# A helical minibinder against an SRPBCC family protein

The binder covers a largely hydrophobic surface of its target, an SRPBCC family protein from Alphaproteobacteria. Strands and a neighboring helix supply aromatic and aliphatic side chains, bordered by loops carrying arginines.

Target sequence: MAIIRVGTILNAPADRVFEEARKPRLLQFVAGGDFGGRLAFRPIDPLAFPETWEEREYRVMMLWRGFLPIGEQIIGMELPTPENGRYFVRDNGRSATISRWDHLITIEPTGDGRAAYEDRLDLDAGRLTPVIAAWAKGFYEHRQRRWARLVDAGFDYGA

Starting binder sequence: QKKYPLNMSVEELMEIAEEAVEDGEDDPDDTFEEIAERHPDLSPDQYQLLFFLLNYFYRRRRRRR

Predicted starting complex, target first:
Amino acid sequence: MAIIRVGTILNAPADRVFEEARKPRLLQFVAGGDFGGRLAFRPIDPLAFPETWEEREYRVMMLWRGFLPIGEQIIGMELPTPENGRYFVRDNGRSATISRWDHLITIEPTGDGRAAYEDRLDLDAGRLTPVIAAWAKGFYEHRQRRWARLVDAGFDYGA
Amino acid sequence: QKKYPLNMSVEELMEIAEEAVEDGEDDPDDTFEEIAERHPDLSPDQYQLLFFLLNYFYRRRRRRR
């Protein structure tokens, strides 16, 4: 099992970042772009994502460049109660290749009106764990760059 | 069973990915597309593994640049 942690400071209040982190459209935005196949996630069950994540499993197809199926994934959405000014969003997920993809987002005020944002991944893919861990580190770095772009654009997905 | 896909093992996919990186494009996505064209019958899970392997080997190659 591997643990990956990547953190950044986002130029928005923690509660605003938390509000956005609970949206499937945020996932599609930060996972896409010019990294690792321009990944998209097509919902399978339910057939459409809600506007805001609900605590349930979502079955999705991962799409390379938006069109080529490269495997189903389970998003195990959990929304732990905020505690001591910290906010949490958790994807406790899996796939056929990855027995554990447990992703925890932690969002915390910095005291100057910004947000400390961390992606933590607990990963188990057996003997493939180091391969997938290397990819995942770059993926979360990419996600955080896109987060920063979105935040600096005032949460305008069109910008 | 309806169809036998080309049953490439993890080891076979690793060999393909590693060889492709040695002679491949600068962008792992271009290499992935090339291999997918040569192996159109791979399952989505095998494509996923190939995707991860290519990204891994490209990161190793990147250290020389």
């Amino acid at each position: 099992m591997a643990i990956i942690r990547v953190g950044t400071i986002l130029n928005a209040p923690a509660d605003r970042v938390f509000e956005e982190a609970r949206k499937p459209r945020l996932l599609q935005f930060v996972a896409g772009g010019d990294f690792g196949g321009r990944l998209a996630f097509r919902p399978i069950d339910p057939l459409a994502f809600p506007e805001t994540w609900e605590e349930r499993e979502y079955r999705v197809m991962m799409l390379w460049r938006g069109f080529l199926p490269i495997g189903e994934q389970i998003i195990g959405m959990e929304l732990p109660t905020p505690e001591n000014g910290r906010y949490f969003v958790r994807d406790n997920g899996r796939s056929a290749t990855i027995s554990r993809w447990d992703h925890l987002i932690t969002i915390e005020p910095t005291g100057d009106g910004r947000a400390a944002y961390e992606d933590r991944l607990d990963l188990d893919a057996g003997r493939l764990t180091p391969v997938i861990a290397a990819w995942a580190k770059g993926f979360y770095e990419h996600r955080q760059r896109r987060w920063a772009r979105l935040v600096d654009a005032g949460f305008d997905y069109g910008a | 069973q309806k169809k036998y896909p080309l049953n490439m093992s993890v080891e076979e996919l690793m060999e393909i990915a590693e060889e492709a990186v040695e002679d491949g494009e600068d962008d792992p996505d271009d290499t992935f597309e090339e291999i997918a064209e040569r192996h159109p019958d791979l399952s989505p899970d095998q494509y996923q593994l190939l995707f991860f392997l290519l990204n891994y080997f490209y990161r190793r190659r990147r250290r020389r640049r």

All structures and binding outcomes here are computational predictions, and none has been measured. Each round modifies the working design, meaning the best so far. Substituted residues always belong to the binder, and their contact partners to the target.

## The strand face and adjoining helix

Round 1 puts threonine in place of Asp29, tyrosine in place of Phe32 and histidine in place of Phe52. Asp29 hydrogen-bonds to Trp64 and the Gly37 backbone, Phe32 rests on Trp64 and Leu68, and Phe52 on Ile98, Ile132 and Trp135. The combination is predicted to destabilize the complex. The binder shifts: Tyr32 hydrogen-bonds to the Pro69 backbone, but Thr29 lacks the aspartate's bonds and His52 leaves Ile98. No single cause can be assigned.

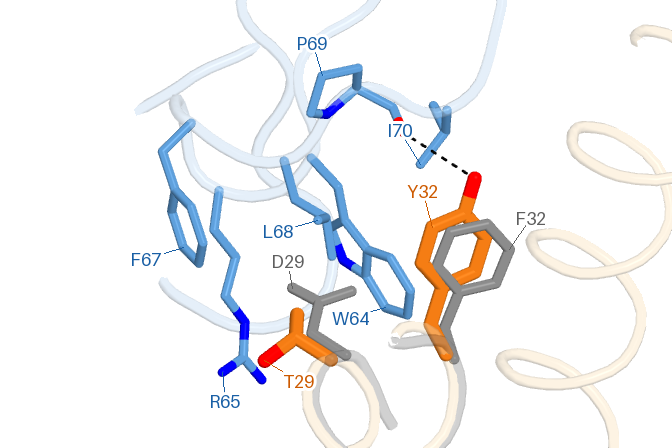
Threonine in place of Asp29 and tyrosine in place of Phe32 near target Trp64 and Leu68, with the old binder laid onto the new pose (old side chains gray, new orange, target blue). Only one of the repeated predictions is pictured each time, with dashes for its possible hydrogen bonds; the text follows the consensus of the predictions, so the two can differ.

Round 2 tries leucine in place of Pro44, which lies in helix 3 against Pro69 and Ile70. Strong destabilization is predicted. Leu44 trades Ile70 for Met61, and binder Tyr47 and Gln48 lose packing, suggesting that the longer side chain unsettles this part of the helix.

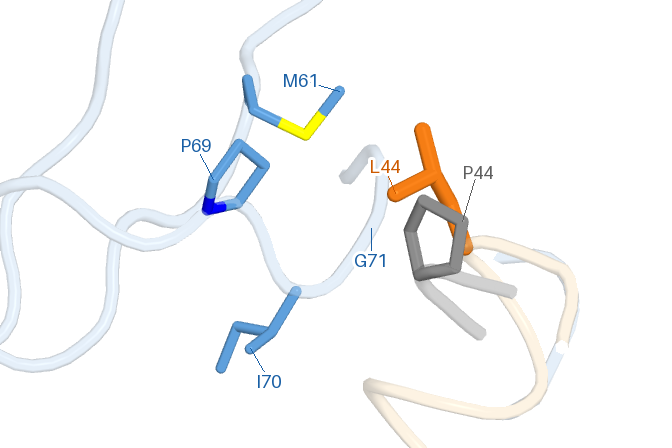
Leucine in place of Pro44, beside target Met61, Pro69 and Ile70.

Round 3 pairs tyrosine in place of Glu11, which forms a salt bridge with Arg127, with lysine in place of Phe32, on Trp64 and Leu68. The pair is predicted to destabilize the complex greatly. No reliable binding arrangement emerges; losing a charge pair or putting charge on a hydrophobic patch could each contribute.

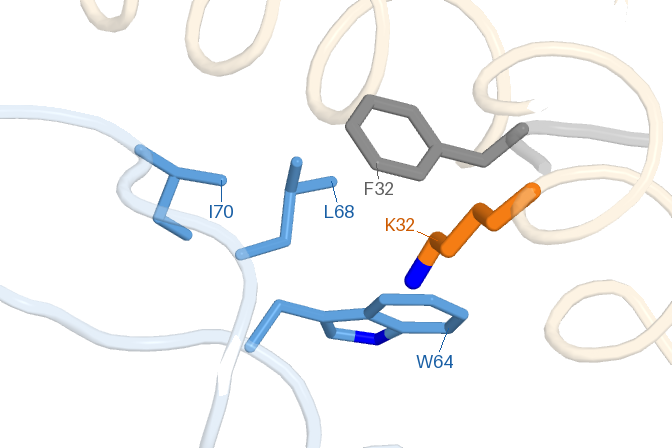
Lysine in place of Phe32, with target Trp64, Leu68 and Ile70.

In round 4, isoleucine in place of Leu49 alters a helix 3 contact with Leu128. This is predicted to stabilize the complex and enters the working design. Ile49 touches the same partner, so the contacts do not explain the gain.

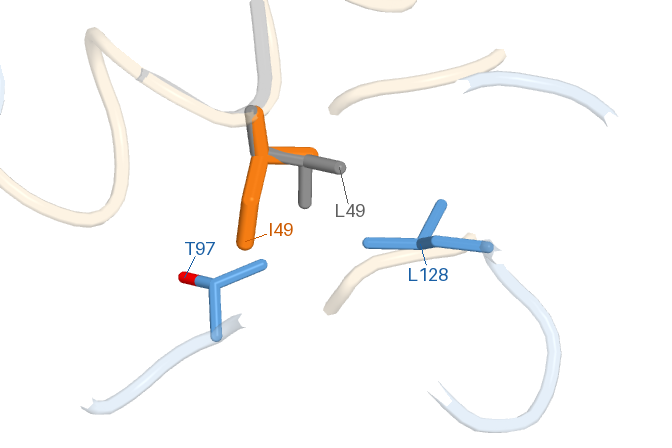
Isoleucine in place of Leu49, near target Thr97 and Leu128.

Round 5 combines serine in place of Phe32, now against Trp64, Leu68 and Ile70, with methionine in place of Ile49, against Leu128. The predicted complex is far less stable. Met49 keeps its partner while Ser32 retains only Trp64, so reduced hydrophobic coverage is a plausible cause.

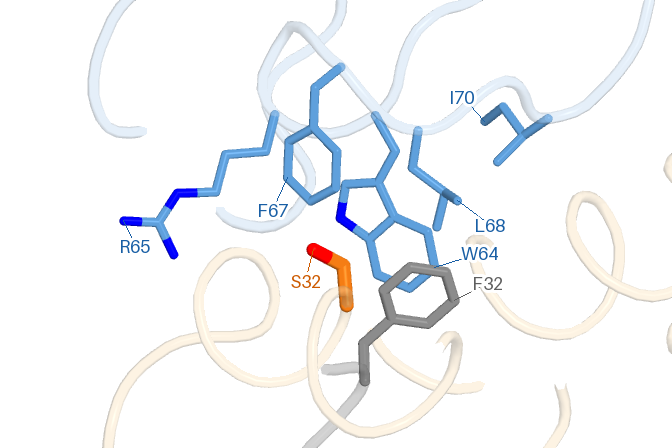
Serine in place of Phe32, facing target Trp64, Leu68 and Ile70.

Round 6 places valine in place of Phe32, on that same patch, and tyrosine in place of Phe52, on Ile132 and Trp135. Together they are predicted to destabilize the complex. Tyr52 adds Ile98, but Val32 loses Ile70 and binder Pro44 loses its packing, perhaps outweighing the addition.

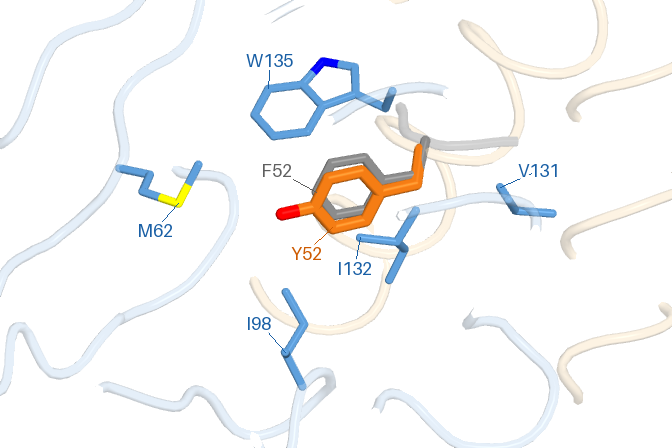
Tyrosine in place of Phe52, among target Ile98, Ile132 and Trp135.

## Around the target's Gly37 loop

Round 7 tests tyrosine in place of Asn55, a helix 3 residue touching Trp135. Predicted stability is essentially unchanged, and asparagine stays. Tyr55 adds Phe35, Gly36 and a hydrogen bond to the Gly37 backbone, showing that extra contacts need not improve a prediction.

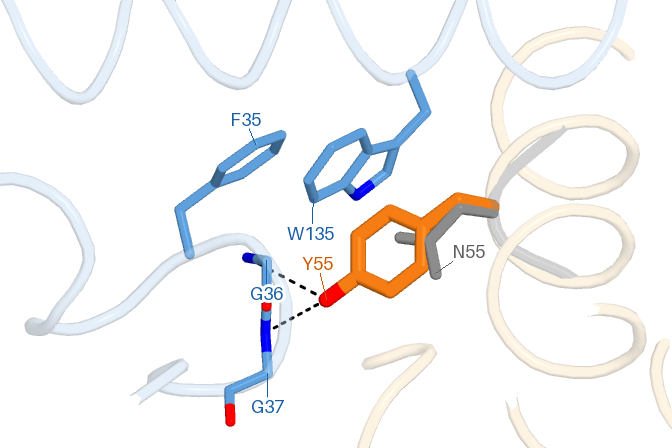
Tyrosine in place of Asn55, near target Phe35, Gly36, Gly37 and Trp135.

Round 8 introduces glutamate in place of Asp29, which bonds to Gly37 and Trp64, and leucine in place of Phe52, on Ile132 and Trp135. A large destabilization is predicted. Glu29 gains a salt bridge with Arg65 but leaves Trp64, while Leu52 keeps its partners without a ring. Either change may weaken packing on the tryptophans.

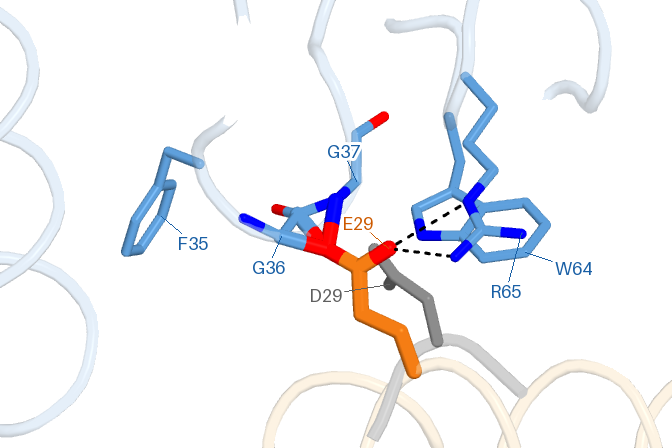
Glutamate in place of Asp29, near target Gly37, Trp64 and Arg65.

Round 9 has leucine in place of Asp27, a loop residue grazing Arg65, methionine in place of Phe32 and tyrosine in place of Phe52. The phenylalanines cover the Trp64 and Trp135 patches, respectively. The set is predicted to destabilize the complex severely. Leu27 only brushes Trp64, and Tyr52 reaches Ile98. Met32 loses Ile70 and binder Asp29 loses its hydrogen bonds, which may account for the decline.

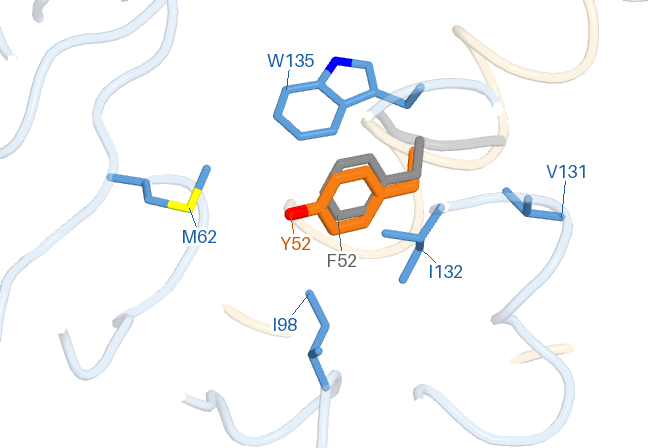
Tyrosine in place of Phe52, with target Ile98, Val131, Ile132 and Trp135.

Round 10 uses threonine in place of Ser9, isoleucine in place of Val10 and tyrosine in place of Asn55. Ser9 has no lasting partner, Val10 skims Arg127 and Leu128, and Asn55 touches Trp135. Predicted stability hardly moves, and none is kept. Thr9 and Ile10 remain peripheral, while Tyr55 adds Gly36 without evident benefit.

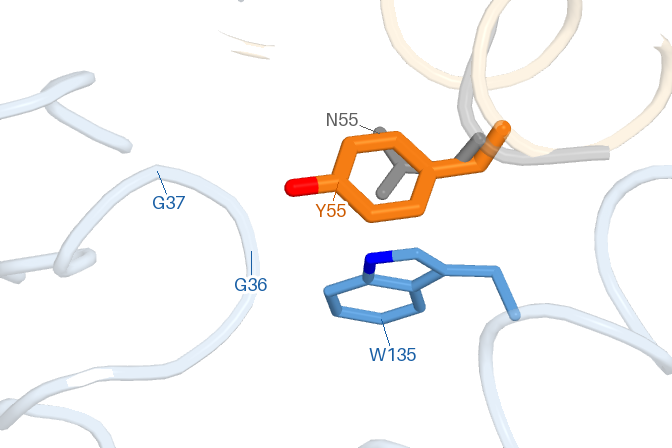
Tyrosine in place of Asn55, beside target Gly36, Gly37 and Trp135.

Round 11 brings leucine in place of Asp29, bonded to Gly37 and Trp64, and tryptophan in place of Tyr47, on Leu68 and Ile70. These substitutions are predicted to stabilize the complex, and both are carried forward. Leu29 lies against Trp64, Arg65 and Phe67, whereas Trp47 has only glancing contact with Pro69 and Ile70. Nonpolar packing may more than repay the lost hydrogen bonds, though neither substitution is tested alone.

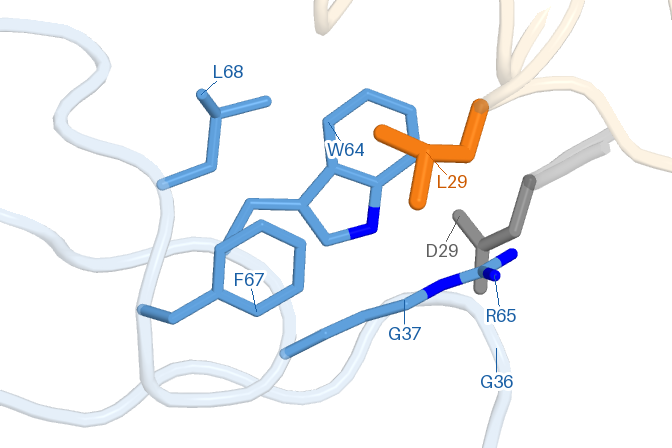
Leucine in place of Asp29, near target Trp64, Arg65 and Phe67.

## The Trp64 and Trp135 patches

Round 12 joins leucine in place of Lys3, which has no steady partner, with leucine in place of Phe32, on Trp64 and Leu68. The prediction is a less stable complex. Leu3 stays unengaged and Leu32 keeps both partners, but binder Asp27 loses a salt bridge with Arg65, hinting at altered seating.

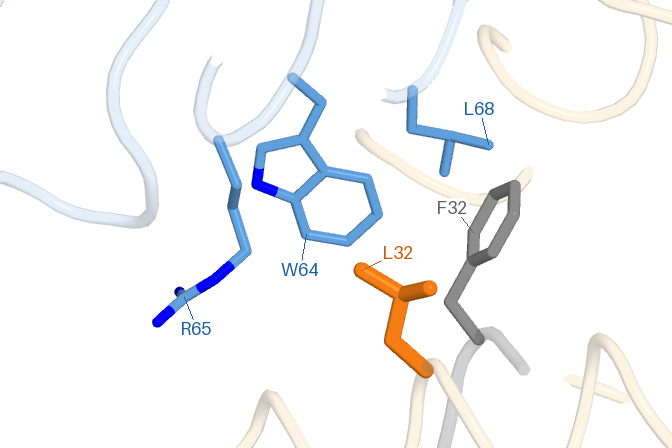
Leucine in place of Phe32, near target Trp64, Arg65 and Leu68.

Round 13 isolates leucine in place of Phe32, at the same Trp64 and Leu68 contact. Alone, it is predicted to destabilize the complex sharply. Those partners remain, but binder Pro28 leaves Trp64 and the Asp27 salt bridge again disappears. The flat ring probably seats helix 2 better; the contacts leave the previous round's milder loss unexplained.

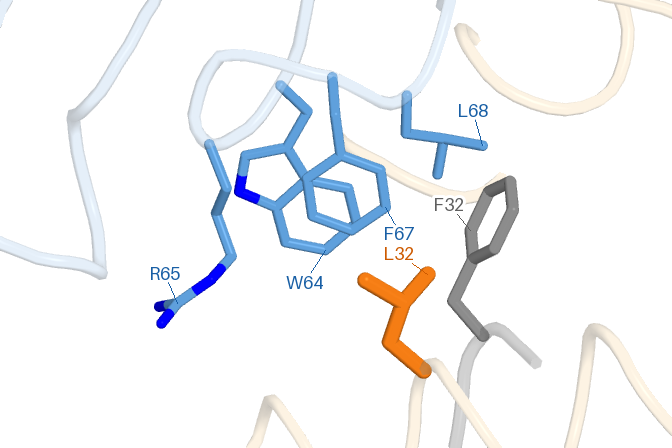
Leucine in place of Phe32, with target Trp64, Phe67 and Leu68.

Round 14 examines histidine in place of Phe51, which sits in helix 3 among Leu39, Trp64, Ile70 and Trp135. Destabilization is predicted. His51 no longer reaches Leu39, and its smaller, polar ring probably suits this hydrophobic hollow less well.

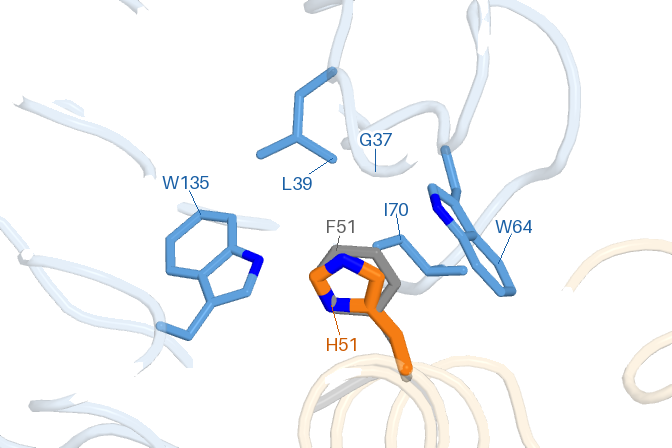
Histidine in place of Phe51, among target Leu39, Trp64, Ile70 and Trp135.

Round 15 couples asparagine in place of Leu29, on Trp64, Arg65 and Phe67, with leucine in place of Phe32, on Trp64 and Leu68. The complex is predicted to lose much of its stability. Asn29 retains only Arg65, but Leu32 alone already carries a large penalty, so asparagine's share is uncertain.

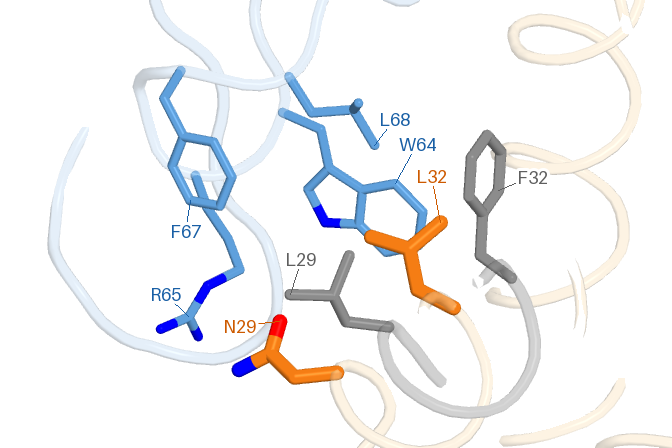
Asparagine in place of Leu29 and leucine in place of Phe32, near target Trp64, Arg65, Phe67 and Leu68.

Round 16 combines leucine in place of Phe32 and histidine in place of Phe51, both of which touch Trp64. They are predicted to destabilize the complex substantially. Leu32 exchanges Leu68 for Arg65 and His51 loses Leu39, suggesting that neither compensates for the other.

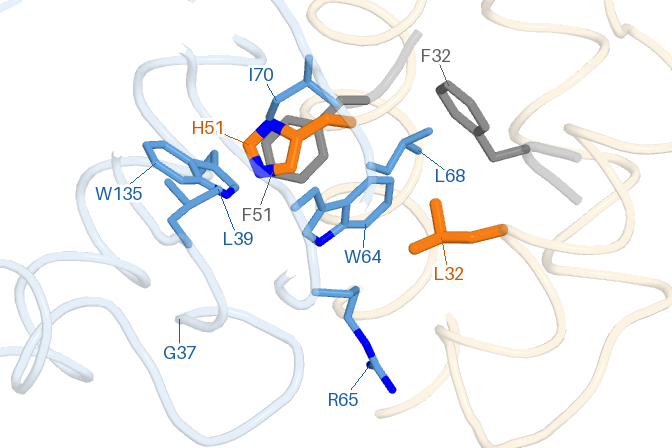
Histidine in place of Phe51 and leucine in place of Phe32, near target Leu39, Trp64 and Leu68.

Round 17 sets tryptophan in place of Phe51, amid Leu39, Trp64, Ile70 and Trp135. This is predicted to destabilize the complex. The partners are unchanged and offer no explanation, although the histidine result also suggests a site matched to phenylalanine's size.

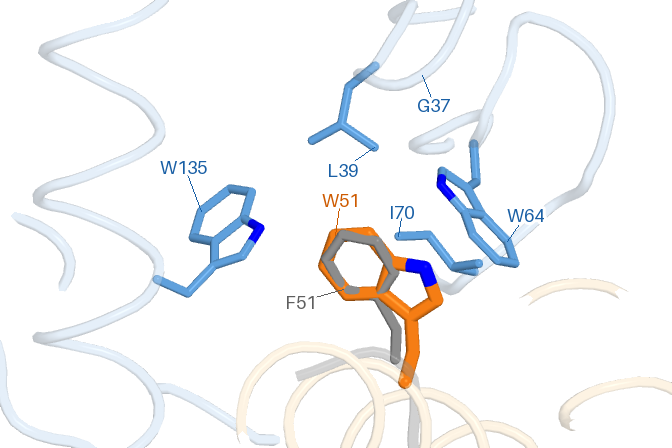
Tryptophan in place of Phe51, among target Leu39, Trp64, Ile70 and Trp135.

## The edges near Arg127 and Gly71

Round 18 tries tryptophan in place of Glu11, the helix 1 residue paired with Arg127. A steep fall in stability is predicted. Trp11 finds no steady partner, so the lost salt bridge is the likely cause.

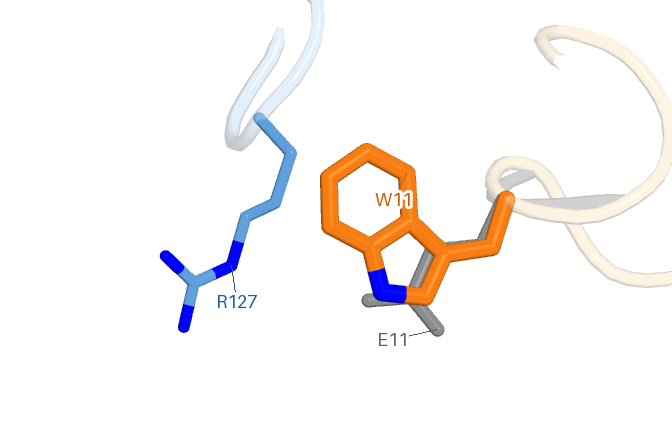
Tryptophan in place of Glu11, with target Arg127.

Round 19 introduces valine in place of Pro44, glutamine in place of Ile49 and valine in place of Arg59. Pro44 lightly touches Ile70 and Gly71, Ile49 contacts Thr97 and Leu128, and Arg59 hydrogen-bonds to the Ala134 backbone. The combination is predicted to stabilize the complex and is retained. Val44 settles on Gly71, Gln49 keeps both partners, Val59 disengages, and binder Met14 meets Leu128. Compact valine may fit where leucine did not, but the gain cannot be apportioned.

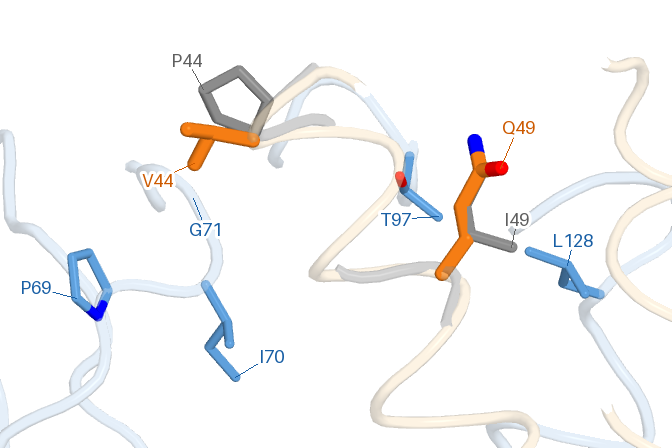
Glutamine in place of Ile49 and valine in place of Pro44, near target Gly71, Thr97 and Leu128.

## What the target favors

The best design comes from round 19 and carries Leu29, Val44, Trp47, Gln49 and Val59. Its interface is confidently modelled, and the complex is predicted to be far more stable than at the start.

Final binder sequence: QKKYPLNMSVEELMEIAEEAVEDGEDDPLDTFEEIAERHPDLSVDQWQQLFFLLNYFYVRRRRRR

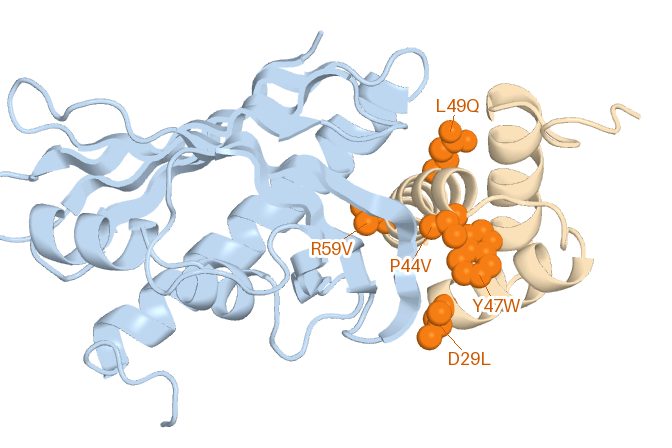
The whole final complex, with the target pale blue, the binder pale orange and side chains differing from the start as orange spheres.

The predictions favor a core of binder phenylalanines: Phe32 on target Trp64 and Leu68, Phe51 between Trp64 and Trp135, and Phe52 on Ile98, Ile132 and Trp135. Every variant replacing one fares worse, although Phe52 is never changed alone. They also favor an acidic residue at binder position 11, facing target Arg127.

With less certainty, they support nonpolar leucine at binder position 29 and compact valine at 44, while position 49 accommodates isoleucine or glutamine against target Leu128. They argue against leucine at 32 or 44, histidine or tryptophan at 51, and trading the Glu11 salt bridge for aromatic bulk. Tyrosine at 55 adds contact without predicted benefit.